# Side-chain substitutions in a minibinder against Mediator subunit 21

The starting design was a 93-residue helical minibinder that lay against subunit 21 of the *Zymoseptoria tritici* Mediator of RNA polymerase II transcription, using its third and fourth helices and the loop between them. All structures and changes in binding described here came from computation, not experiment.

Target: MDITDAPRTPPEADEREQYSQCVALIGERMFDDAVLLLRNLVAELEGRDRNAIPSKEFMLQEIGALRLLVHGLEGLGRDEEARRKEEEVEMKQLQLELMG

Starting design: MKISKKEYEKLLILILKRLIAEDDDESYEEAEEEYEEFIEKYDPEDKERVEELAILAESAYDFFVGEVDDEDREELLEEMIEALKKAFEKLAN

In silico complex, binder last:
């Protein structure tokens, strides 16, 4: 627990493991399993960020997870839902650019 | 898809070179030119698969590495690359 790296802390080990599992599932073309796990990961990341001033690192972690979720949804042919999630990515990217 | 494992690894390296060079215009332009020259050999159908690899790598870079301090960067890059290699091996089949 090194608090000196709090604003730029890498993703938690269990979150990195979940992300890696989702990438592997997509490689196996198991998009429905990947999407289910990615929804949980995104919810966890957003819940962690709720009570703090967002850092660029936290925002990028959310963006990375959301971008993979968009890809998974497109793999399932759920294009309208993918589009809505992509809009969330675009909003976070704009917010990231405003963080100077 | 007819892209070999060795070609997937080269593609990953080229994609990461662009991502790592983001704030150095000369390095970024050089990496982008190298990437575009490398993918010119692929048919349109294979280029769609290459775009998927780029999406996976870009998303993973944002998640694992993003703007972490230099102290953590190499370890996180290695972990990210390992995860991507597993997925790329499945896509090569």
């Amino acid at each position: 627990m090194d608090i000196t790296d709090a604003p730029r802390t890498p993703p938690e080990a269990d979150e990195r493991e979940q992300y890696s599992q989702c990438v592997a599932l997509i490689g196996e073309r198991m998009f429905d399993d990947a999407v289910l796990l990615l929804r949980n990961l995104v919810a966890e990341l957003e819940g962690r960020d709720r009570n703090a001033i967002p850092s660029k690192e936290f925002m990028l972690q959310e963006i990375g997870a959301l971008r993979l979720l968009v890809h998974g949804l497109e793999g399932l042919g759920r294009d309208e839902e993918a589009r809505r999630k992509e809009e969330e990515v675009e909003m976070k990217q704009l917010q990231l650019e405003l963080m100077g | 898809m007819k892209i070999s494992k060795k070609e997937y690894e080269k593609l990953l390296i080229l994609i990461l070179k662009r991502l790592i060079a983001e704030d150095d215009d000369e390095s970024y332009e050089e990496a982008e030119e190298e990437y575009e020259e490398f993918i010119e050999k692929y048919d349109p159908e294979d280029k769609e698969r290459v775009e998927e690899l780029a999406i996976l790598a870009e998303s993973a870079y944002d998640f694992f590495v993003g703007e972490v301090d230099d102290e953590d960067r190499e370890e996180l890059l290695e972990e990210m690359i390992e995860a991507l290699k597993k997925a790329f091996e499945k896509l090569a089949n």

The binder's third helix placed Phe63 and Phe64 beside target Tyr19, while Glu52, Glu58 and Asp62 paired with target arginines. Its fourth helix ran along the target from Arg16 to Arg29. Each design was compared with the parent, meaning the best design up to that point. All substitutions were in the binder.

## Phenylalanine 63 to tyrosine, glutamate 67 to tyrosine, glutamate 79 to aspartate

Phe63 sat among target Pro11, Glu15, Arg16, Tyr19, Leu41, Gln61 and Gly64. Glu67 touched target Lys56, Glu57 and Leu60, and Glu79 formed a salt bridge with target Arg16. Computed binding went down sharply, and no reliable pose emerged. The added hydroxyl at 63 may have suited its enclosed site poorly, although either other substitution could have contributed.

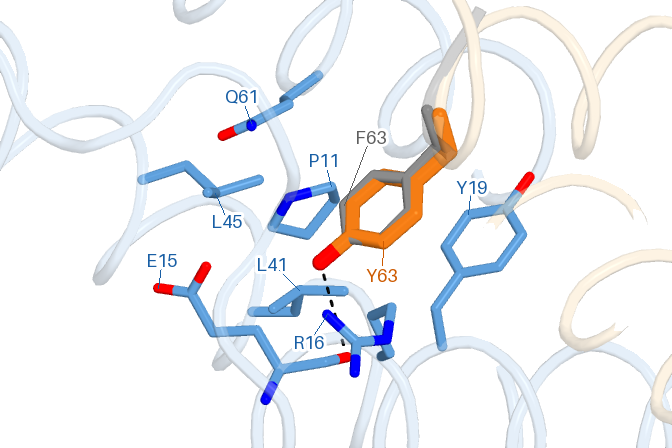
Phenylalanine 63 to tyrosine near target Arg16, Tyr19 and Leu41, with the old side chain gray, the new one orange and target residues blue. Each close-up shows one of several predicted models, with close polar atoms joined by dashes; the text counts only contacts that most of the models share.

## Phenylalanine 64 to tyrosine, aspartate 69 to glutamate, glutamate 79 to leucine

Phe64 rested on target Arg16 and Tyr19, while Asp69 and Glu79 paired with target Arg8 and Arg16, respectively. The design showed a large drop in computed binding. Tyr64 gained a hydrogen bond to the backbone of target Arg16, but both salt bridges disappeared, which probably outweighed it.

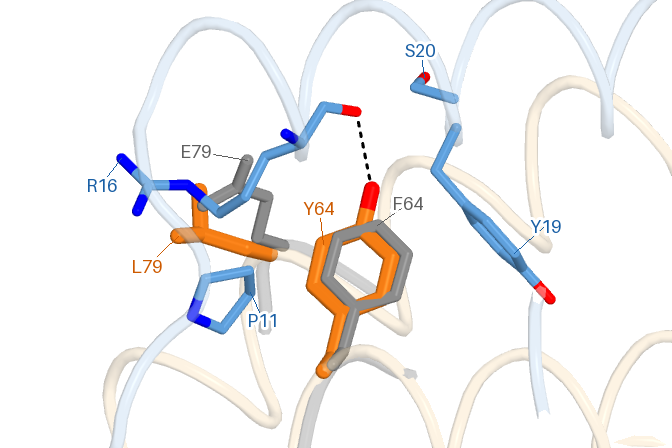
Phenylalanine 64 to tyrosine and glutamate 79 to leucine beside target Arg16 and Tyr19.

## Glutamate 52 to glutamine, leucine 56 to arginine, lysine 90 to alanine

Glu52 made a salt bridge with target Arg29 and a hydrogen bond with target His71. Leu56 grazed target Ile26, Leu68 and His71, and Lys90 lay against target Gly27 and Glu28. Computed binding fell steeply, leaving the placement uncertain. Neutralizing Glu52 while bringing a positive charge to a largely nonpolar patch was a plausible cause.

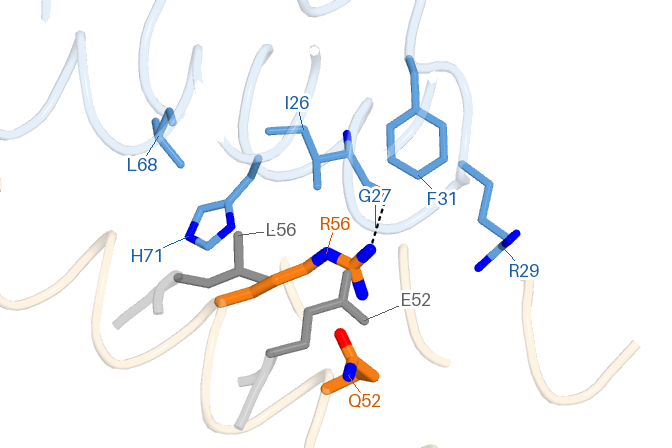
Leucine 56 to arginine and glutamate 52 to glutamine near target Ile26, Arg29, Leu68 and His71.

## Phenylalanine 63 to glutamate, glutamate 67 to glutamine, alanine 83 to glutamate

Phe63 occupied the pocket by target Tyr19, Glu67 lay on target Lys56 and Leu60, and Ala83 touched target Ser20. Computed binding went far down, with no dependable complex. A carboxylate at 63 would replace ring packing with a partly buried charge near target Glu15, a likely penalty.

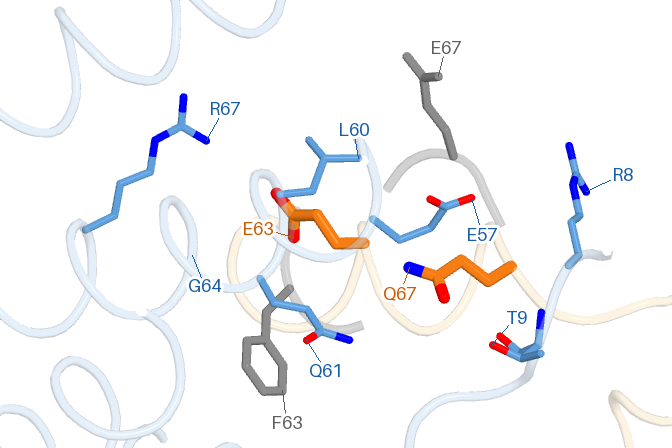
Phenylalanine 63 to glutamate and glutamate 67 to glutamine near target Glu57, Leu60 and Gln61.

## Glutamate 52 to aspartate, serine 59 to aspartate, leucine 84 to tyrosine

Glu52 linked target Arg29 and His71, Ser59 made a backbone hydrogen bond with target Tyr19, and Leu84 brushed target Val23. Computed binding dropped markedly. Asp59 engaged target Arg67 and His71, and Tyr84 met target Val23, but the binder shifted. Asp52 lost its partners and Glu58 its salt bridge to target Arg67, suggesting that the new contacts displaced existing ones.

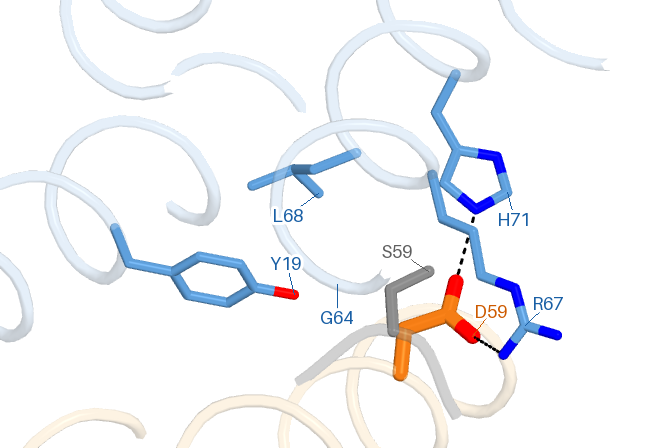
Serine 59 to aspartate near target Tyr19, Arg67 and His71.

## Aspartate 62 to tryptophan, phenylalanine 63 to aspartate, glutamate 67 to lysine, leucine 91 to asparagine

Asp62 paired with target Arg67 and, like Glu67, touched target Leu60. Phe63 filled its pocket, and Leu91 lay on target Gly27 and Arg29. The loss in computed binding was large, and the binder had no credible pose. Exchanging the ring at 63 for an acid was again suspect, as was the bulk of tryptophan beside it.

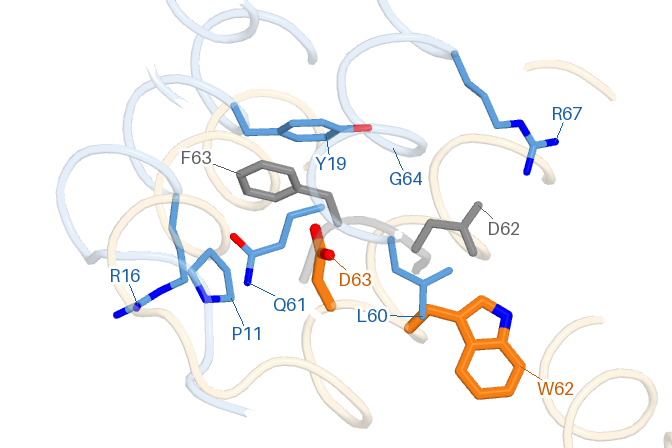
Phenylalanine 63 to aspartate and aspartate 62 to tryptophan, overlaid on the parent's pose near target Tyr19, Leu60 and Arg67.

## Serine 59 to asparagine, glutamate 67 to proline, aspartate 69 to glutamate, aspartate 72 to phenylalanine

Ser59 bonded to target Tyr19, Glu67 to target Glu57 and Asp69 to target Arg8, while Asp72 skimmed target Pro10. Computed binding went down. Asn59 added a hydrogen bond to target Arg67, Pro67 made a backbone bond with target Arg8, and Phe72 met target Pro10. However, the Arg8 salt bridge and the Glu57 bond were lost, perhaps because proline reshaped the loop.

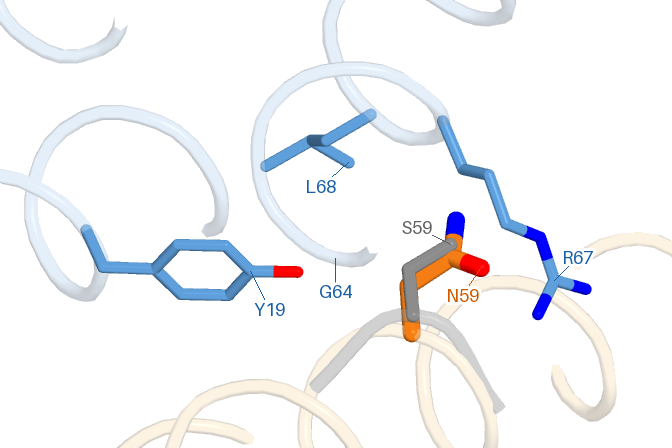
Serine 59 to asparagine near target Tyr19 and Arg67.

## Glutamate 52 to phenylalanine, leucine 56 to tyrosine, phenylalanine 64 to leucine, alanine 83 to leucine

Glu52 held target Arg29 and His71, with Leu56 loosely against target Leu68. Phe64 covered target Arg16 and Tyr19, and Ala83 faced target Ser20. Computed binding sank heavily, and no pose could be trusted. The new rings at 52 and 56 may have crowded the region around target His71 while removing a salt bridge.

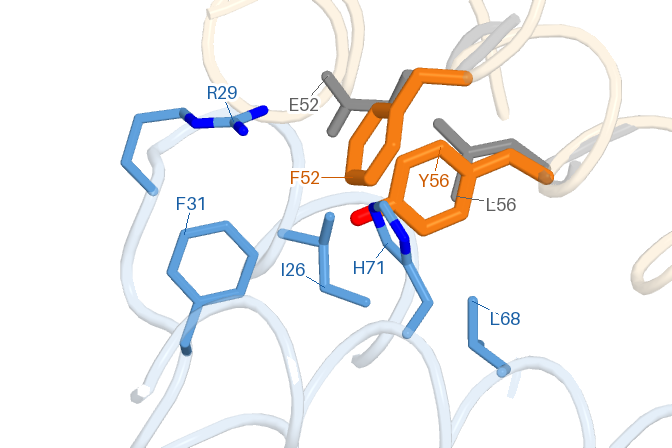
Leucine 56 to tyrosine and glutamate 52 to phenylalanine, overlaid on the parent's pose near target Arg29, Leu68 and His71.

## Leucine 56 to valine, aspartate 62 to leucine, alanine 83 to valine

Leu56 made only glancing contact with target Ile26, Leu68 and His71. Asp62 touched target Leu60 and paired with target Arg67, and Ala83 met target Ser20. Computed binding went up, and this design became the parent.

Val56 packed against target Val23 and Leu68, Val83 against target Ser20 and Val23, and Leu62 over target Gly64. Binder Phe88 also reached target Gly27. Closer nonpolar packing, especially around Val23, probably more than repaid the lost salt bridge, though no substitution could be credited alone.

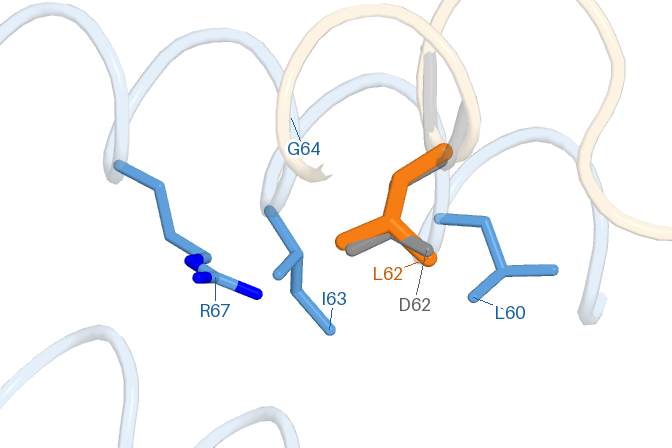
Aspartate 62 to leucine near target Leu60, Gly64 and Arg67.

## Aspartate 23 to asparagine, aspartate 25 to lysine, alanine 31 to glycine

These binder residues, in and just before the second helix, had no lasting contact with the target. Computed binding declined. Their replacements made none either, so the contacts did not explain the result. Glycine may have destabilized the helix.

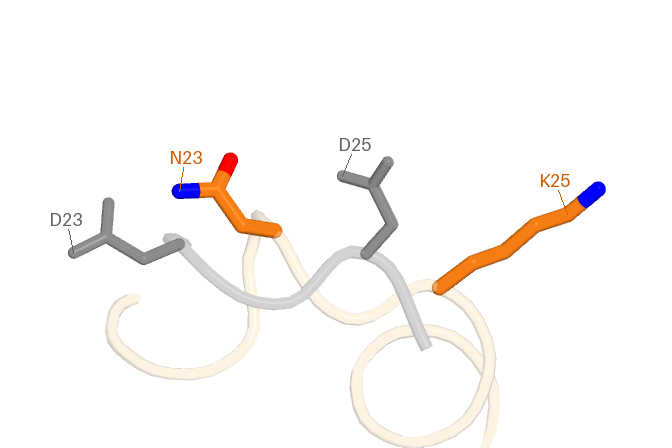
Aspartate 23 to asparagine and aspartate 25 to lysine, with no target residue near enough to draw.

## Glutamate 52 to aspartate, leucine 62 to valine, aspartate 72 to leucine, phenylalanine 88 to methionine

Glu52 bonded to target Arg29 and His71. Leu62 covered target Gly64, Asp72 grazed target Pro10, and Phe88 lay on target Gly27. Together the substitutions brought computed binding down. Val62 touched target Leu60, Ile63 and Gly64, and Leu72 packed on target Pro10, but Met88 lost contact. Asp52 only leaned on target His71, apparently too short to keep glutamate's polar bonds.

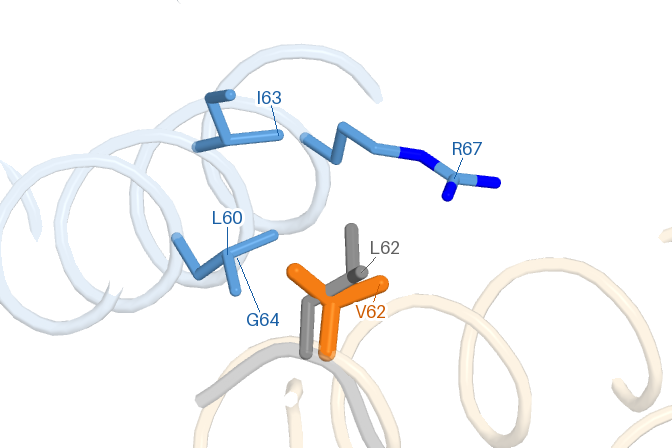
Leucine 62 to valine near target Leu60, Ile63 and Gly64.

## Phenylalanine 63 to aspartate, phenylalanine 64 to tryptophan, glutamate 79 to aspartate, lysine 90 to arginine

Both phenylalanines pressed on target Arg16 and Tyr19, while Glu79 and Lys90 formed salt bridges with target Arg16 and Glu28, respectively. Computed binding plunged, with no settled pose. An acid in the Phe63 pocket was once more the likeliest cause, though not an isolated one.

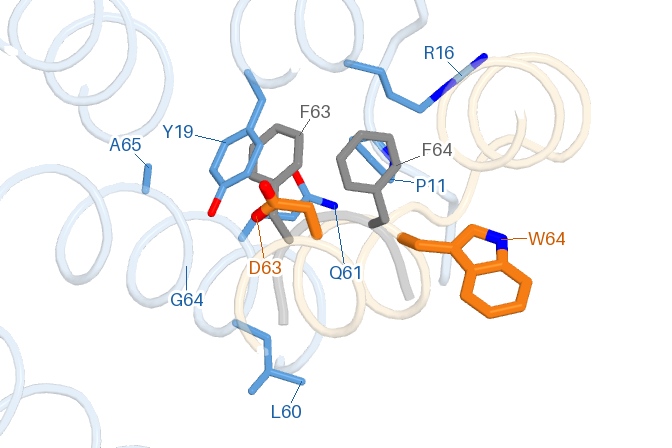
Phenylalanine 63 to aspartate and phenylalanine 64 to tryptophan, overlaid on the parent's pose near target Arg16 and Tyr19.

## Phenylalanine 63 to histidine, leucine 76 to valine, glutamate 79 to methionine, alanine 87 to glutamate

Phe63 lay beside target Tyr19, Leu76 on target Pro10 and Arg16, and Ala87 on target Val23. Glu79 paired with target Arg16. Computed binding went down steeply, and the arrangement was unresolved. Histidine's smaller, polar ring probably filled the pocket poorly, while Glu87 would bring charge against a nonpolar surface.

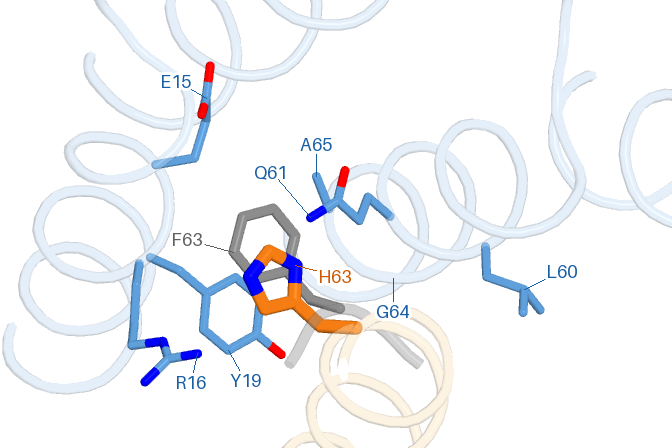
Phenylalanine 63 to histidine near target Glu15, Tyr19 and Gln61.

## Valine 83 to phenylalanine, alanine 87 to lysine, phenylalanine 88 to aspartate

Along the binder's fourth helix, Val83 touched target Ser20 and Val23, Ala87 target Val23, and Phe88 target Gly27. A severe fall in computed binding followed, without a reliable pose. The helices probably approached too closely here to accept the added bulk and charge.

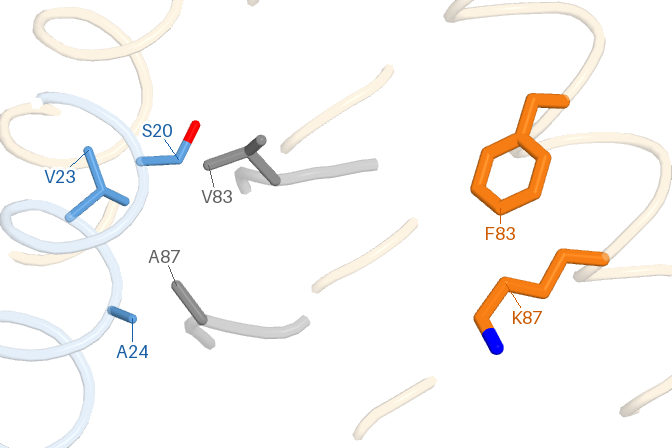
Valine 83 to phenylalanine and alanine 87 to lysine, overlaid on the parent's pose near target Ser20, Val23 and Ala24.

## Glutamate 58 to alanine, serine 59 to methionine, valine 83 to alanine

Glu58 paired with target Arg67, Ser59 contacted target Tyr19 and Leu68, and Val83 met target Ser20 and Val23. Computed binding was much lower, and the pose doubtful. Alanine could not keep the Arg67 salt bridge, and methionine may have overfilled the space that serine occupied.

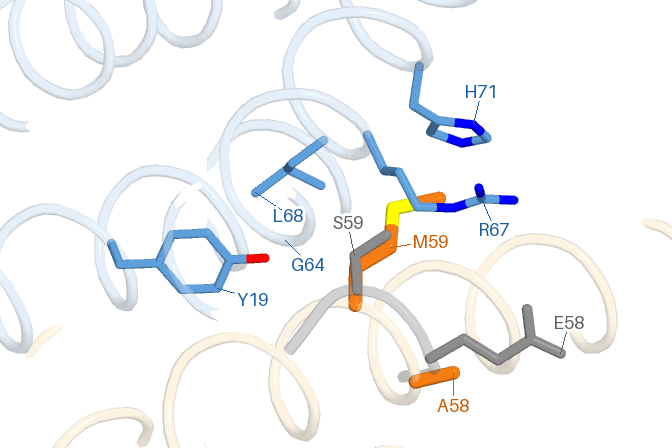
Serine 59 to methionine and glutamate 58 to alanine near target Tyr19, Arg67 and Leu68.

## Glutamate 58 to histidine, aspartate 69 to asparagine, glutamate 79 to isoleucine, alanine 87 to serine

Glu58 and Glu79 paired with target Arg67 and Arg16, respectively. Asp69 had no steady partner in this parent, and Ala87 rested on target Val23. Computed binding went down substantially. His58 hydrogen-bonded to target Arg67, but Ile79 and Ser87 only brushed the target, and Asn69 remained free. Losing both salt bridges was the probable cost.

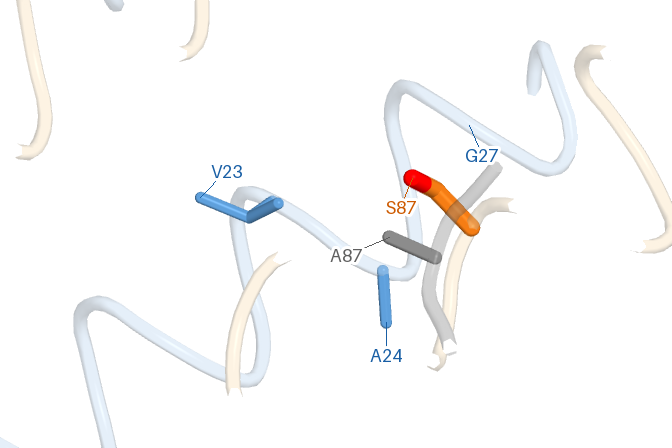
Alanine 87 to serine near target Val23, Ala24 and Gly27.

## Isoleucine 55 to arginine, glutamate 67 to aspartate, valine 68 to alanine, aspartate 69 to glutamate

Ile55 packed on target His71. In the loop, Glu67 touched target Leu60 near the like-charged Glu57, Val68 touched target Thr9, and Asp69 was free. Computed binding went up, and all four substitutions passed into the new parent.

Asp67 added packing on target Lys56 but stayed near Glu57. Arg55 only grazed target His71, and Ala68 and Glu69 had no steady partners. Binder Phe63 gained target Leu41 and Ala65 while losing Arg16. The altered loop may have let that ring settle better, but the contacts gave no clear explanation.

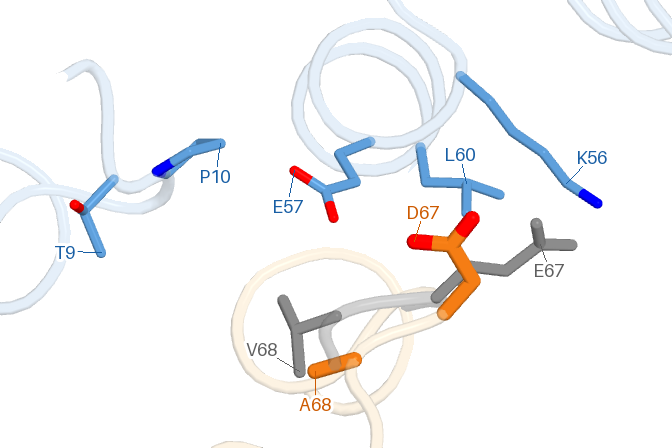
Glutamate 67 to aspartate and valine 68 to alanine near target Thr9, Lys56, Glu57 and Leu60.

## Arginine 55 to glutamate, alanine 60 to valine, phenylalanine 63 to methionine, aspartate 67 to glutamine

Arg55 skimmed target His71, Ala60 made a backbone hydrogen bond with target Tyr19, Phe63 filled its pocket, and Asp67 lay on target Lys56 and Leu60. Computed binding fell sharply. Glu55 still skimmed His71, Val60 met target Val23, and Gln67 turned to target Arg16. Met63 kept target Tyr19 and Ala65 but missed Pro11, Glu15, Leu41 and Gln61, and both backbone bonds to Tyr19 disappeared. A flexible chain seemed a poor replacement for the ring.

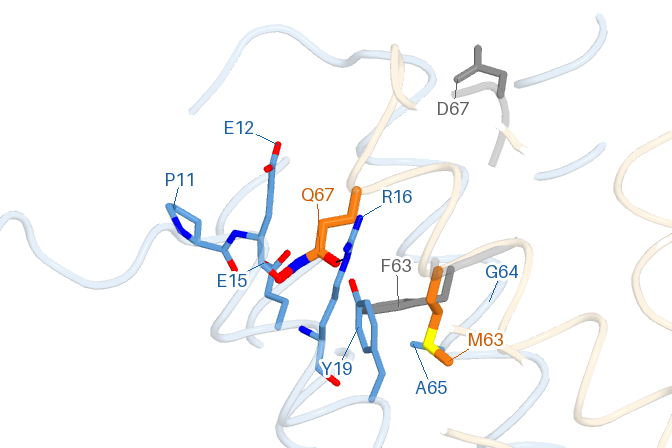
Phenylalanine 63 to methionine and aspartate 67 to glutamine near target Pro11, Arg16 and Tyr19.

## The final design and the target's preferences

The best design carried Arg55, Val56, Leu62, Asp67, Ala68, Glu69 and Val83. Its computed binding was far above that of the starting design, and its interface was predicted with confidence.

Final design: MKISKKEYEKLLILILKRLIAEDDDESYEEAEEEYEEFIEKYDPEDKERVEELARVAESAYLFFVGDAEDEDREELLEEMIEVLKKAFEKLAN

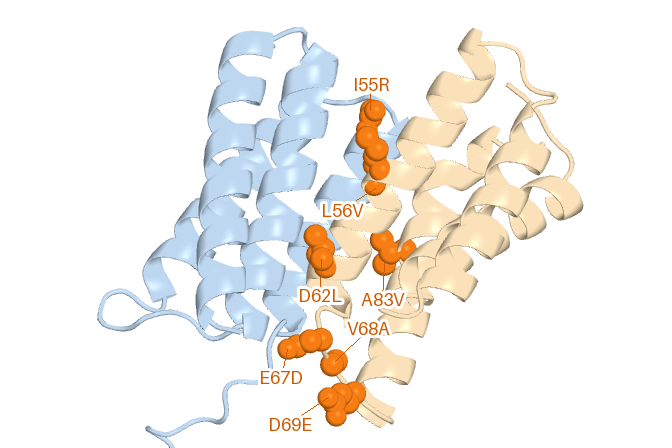
The whole final complex, with the target pale blue, the binder pale orange and side chains that differ from the start as orange spheres.

The predictions favored phenylalanine at binder position 63, in the pocket by target Tyr19 and Leu41, with Phe64 alongside. Every design replacing either did much worse, although substitutions always came in groups. Small Ser59 and Ala60 accompanied the backbone bonds to target Tyr19. Compact nonpolar Val56, Val83 and Ala87 suited target Val23, while Leu62 and Phe88 covered target Gly64 and Gly27.

Around this core, the predictions favored glutamates at 52, 58 and 79, reaching target Arg29, Arg67 and Arg16, and Lys90 opposite target Glu28. The loop at 67 to 69 accepted some change. They disfavored shortening or neutralizing those glutamates, placing polar groups in the Phe63 pocket, enlarging Ser59, and bringing bulk or charge against target Val23.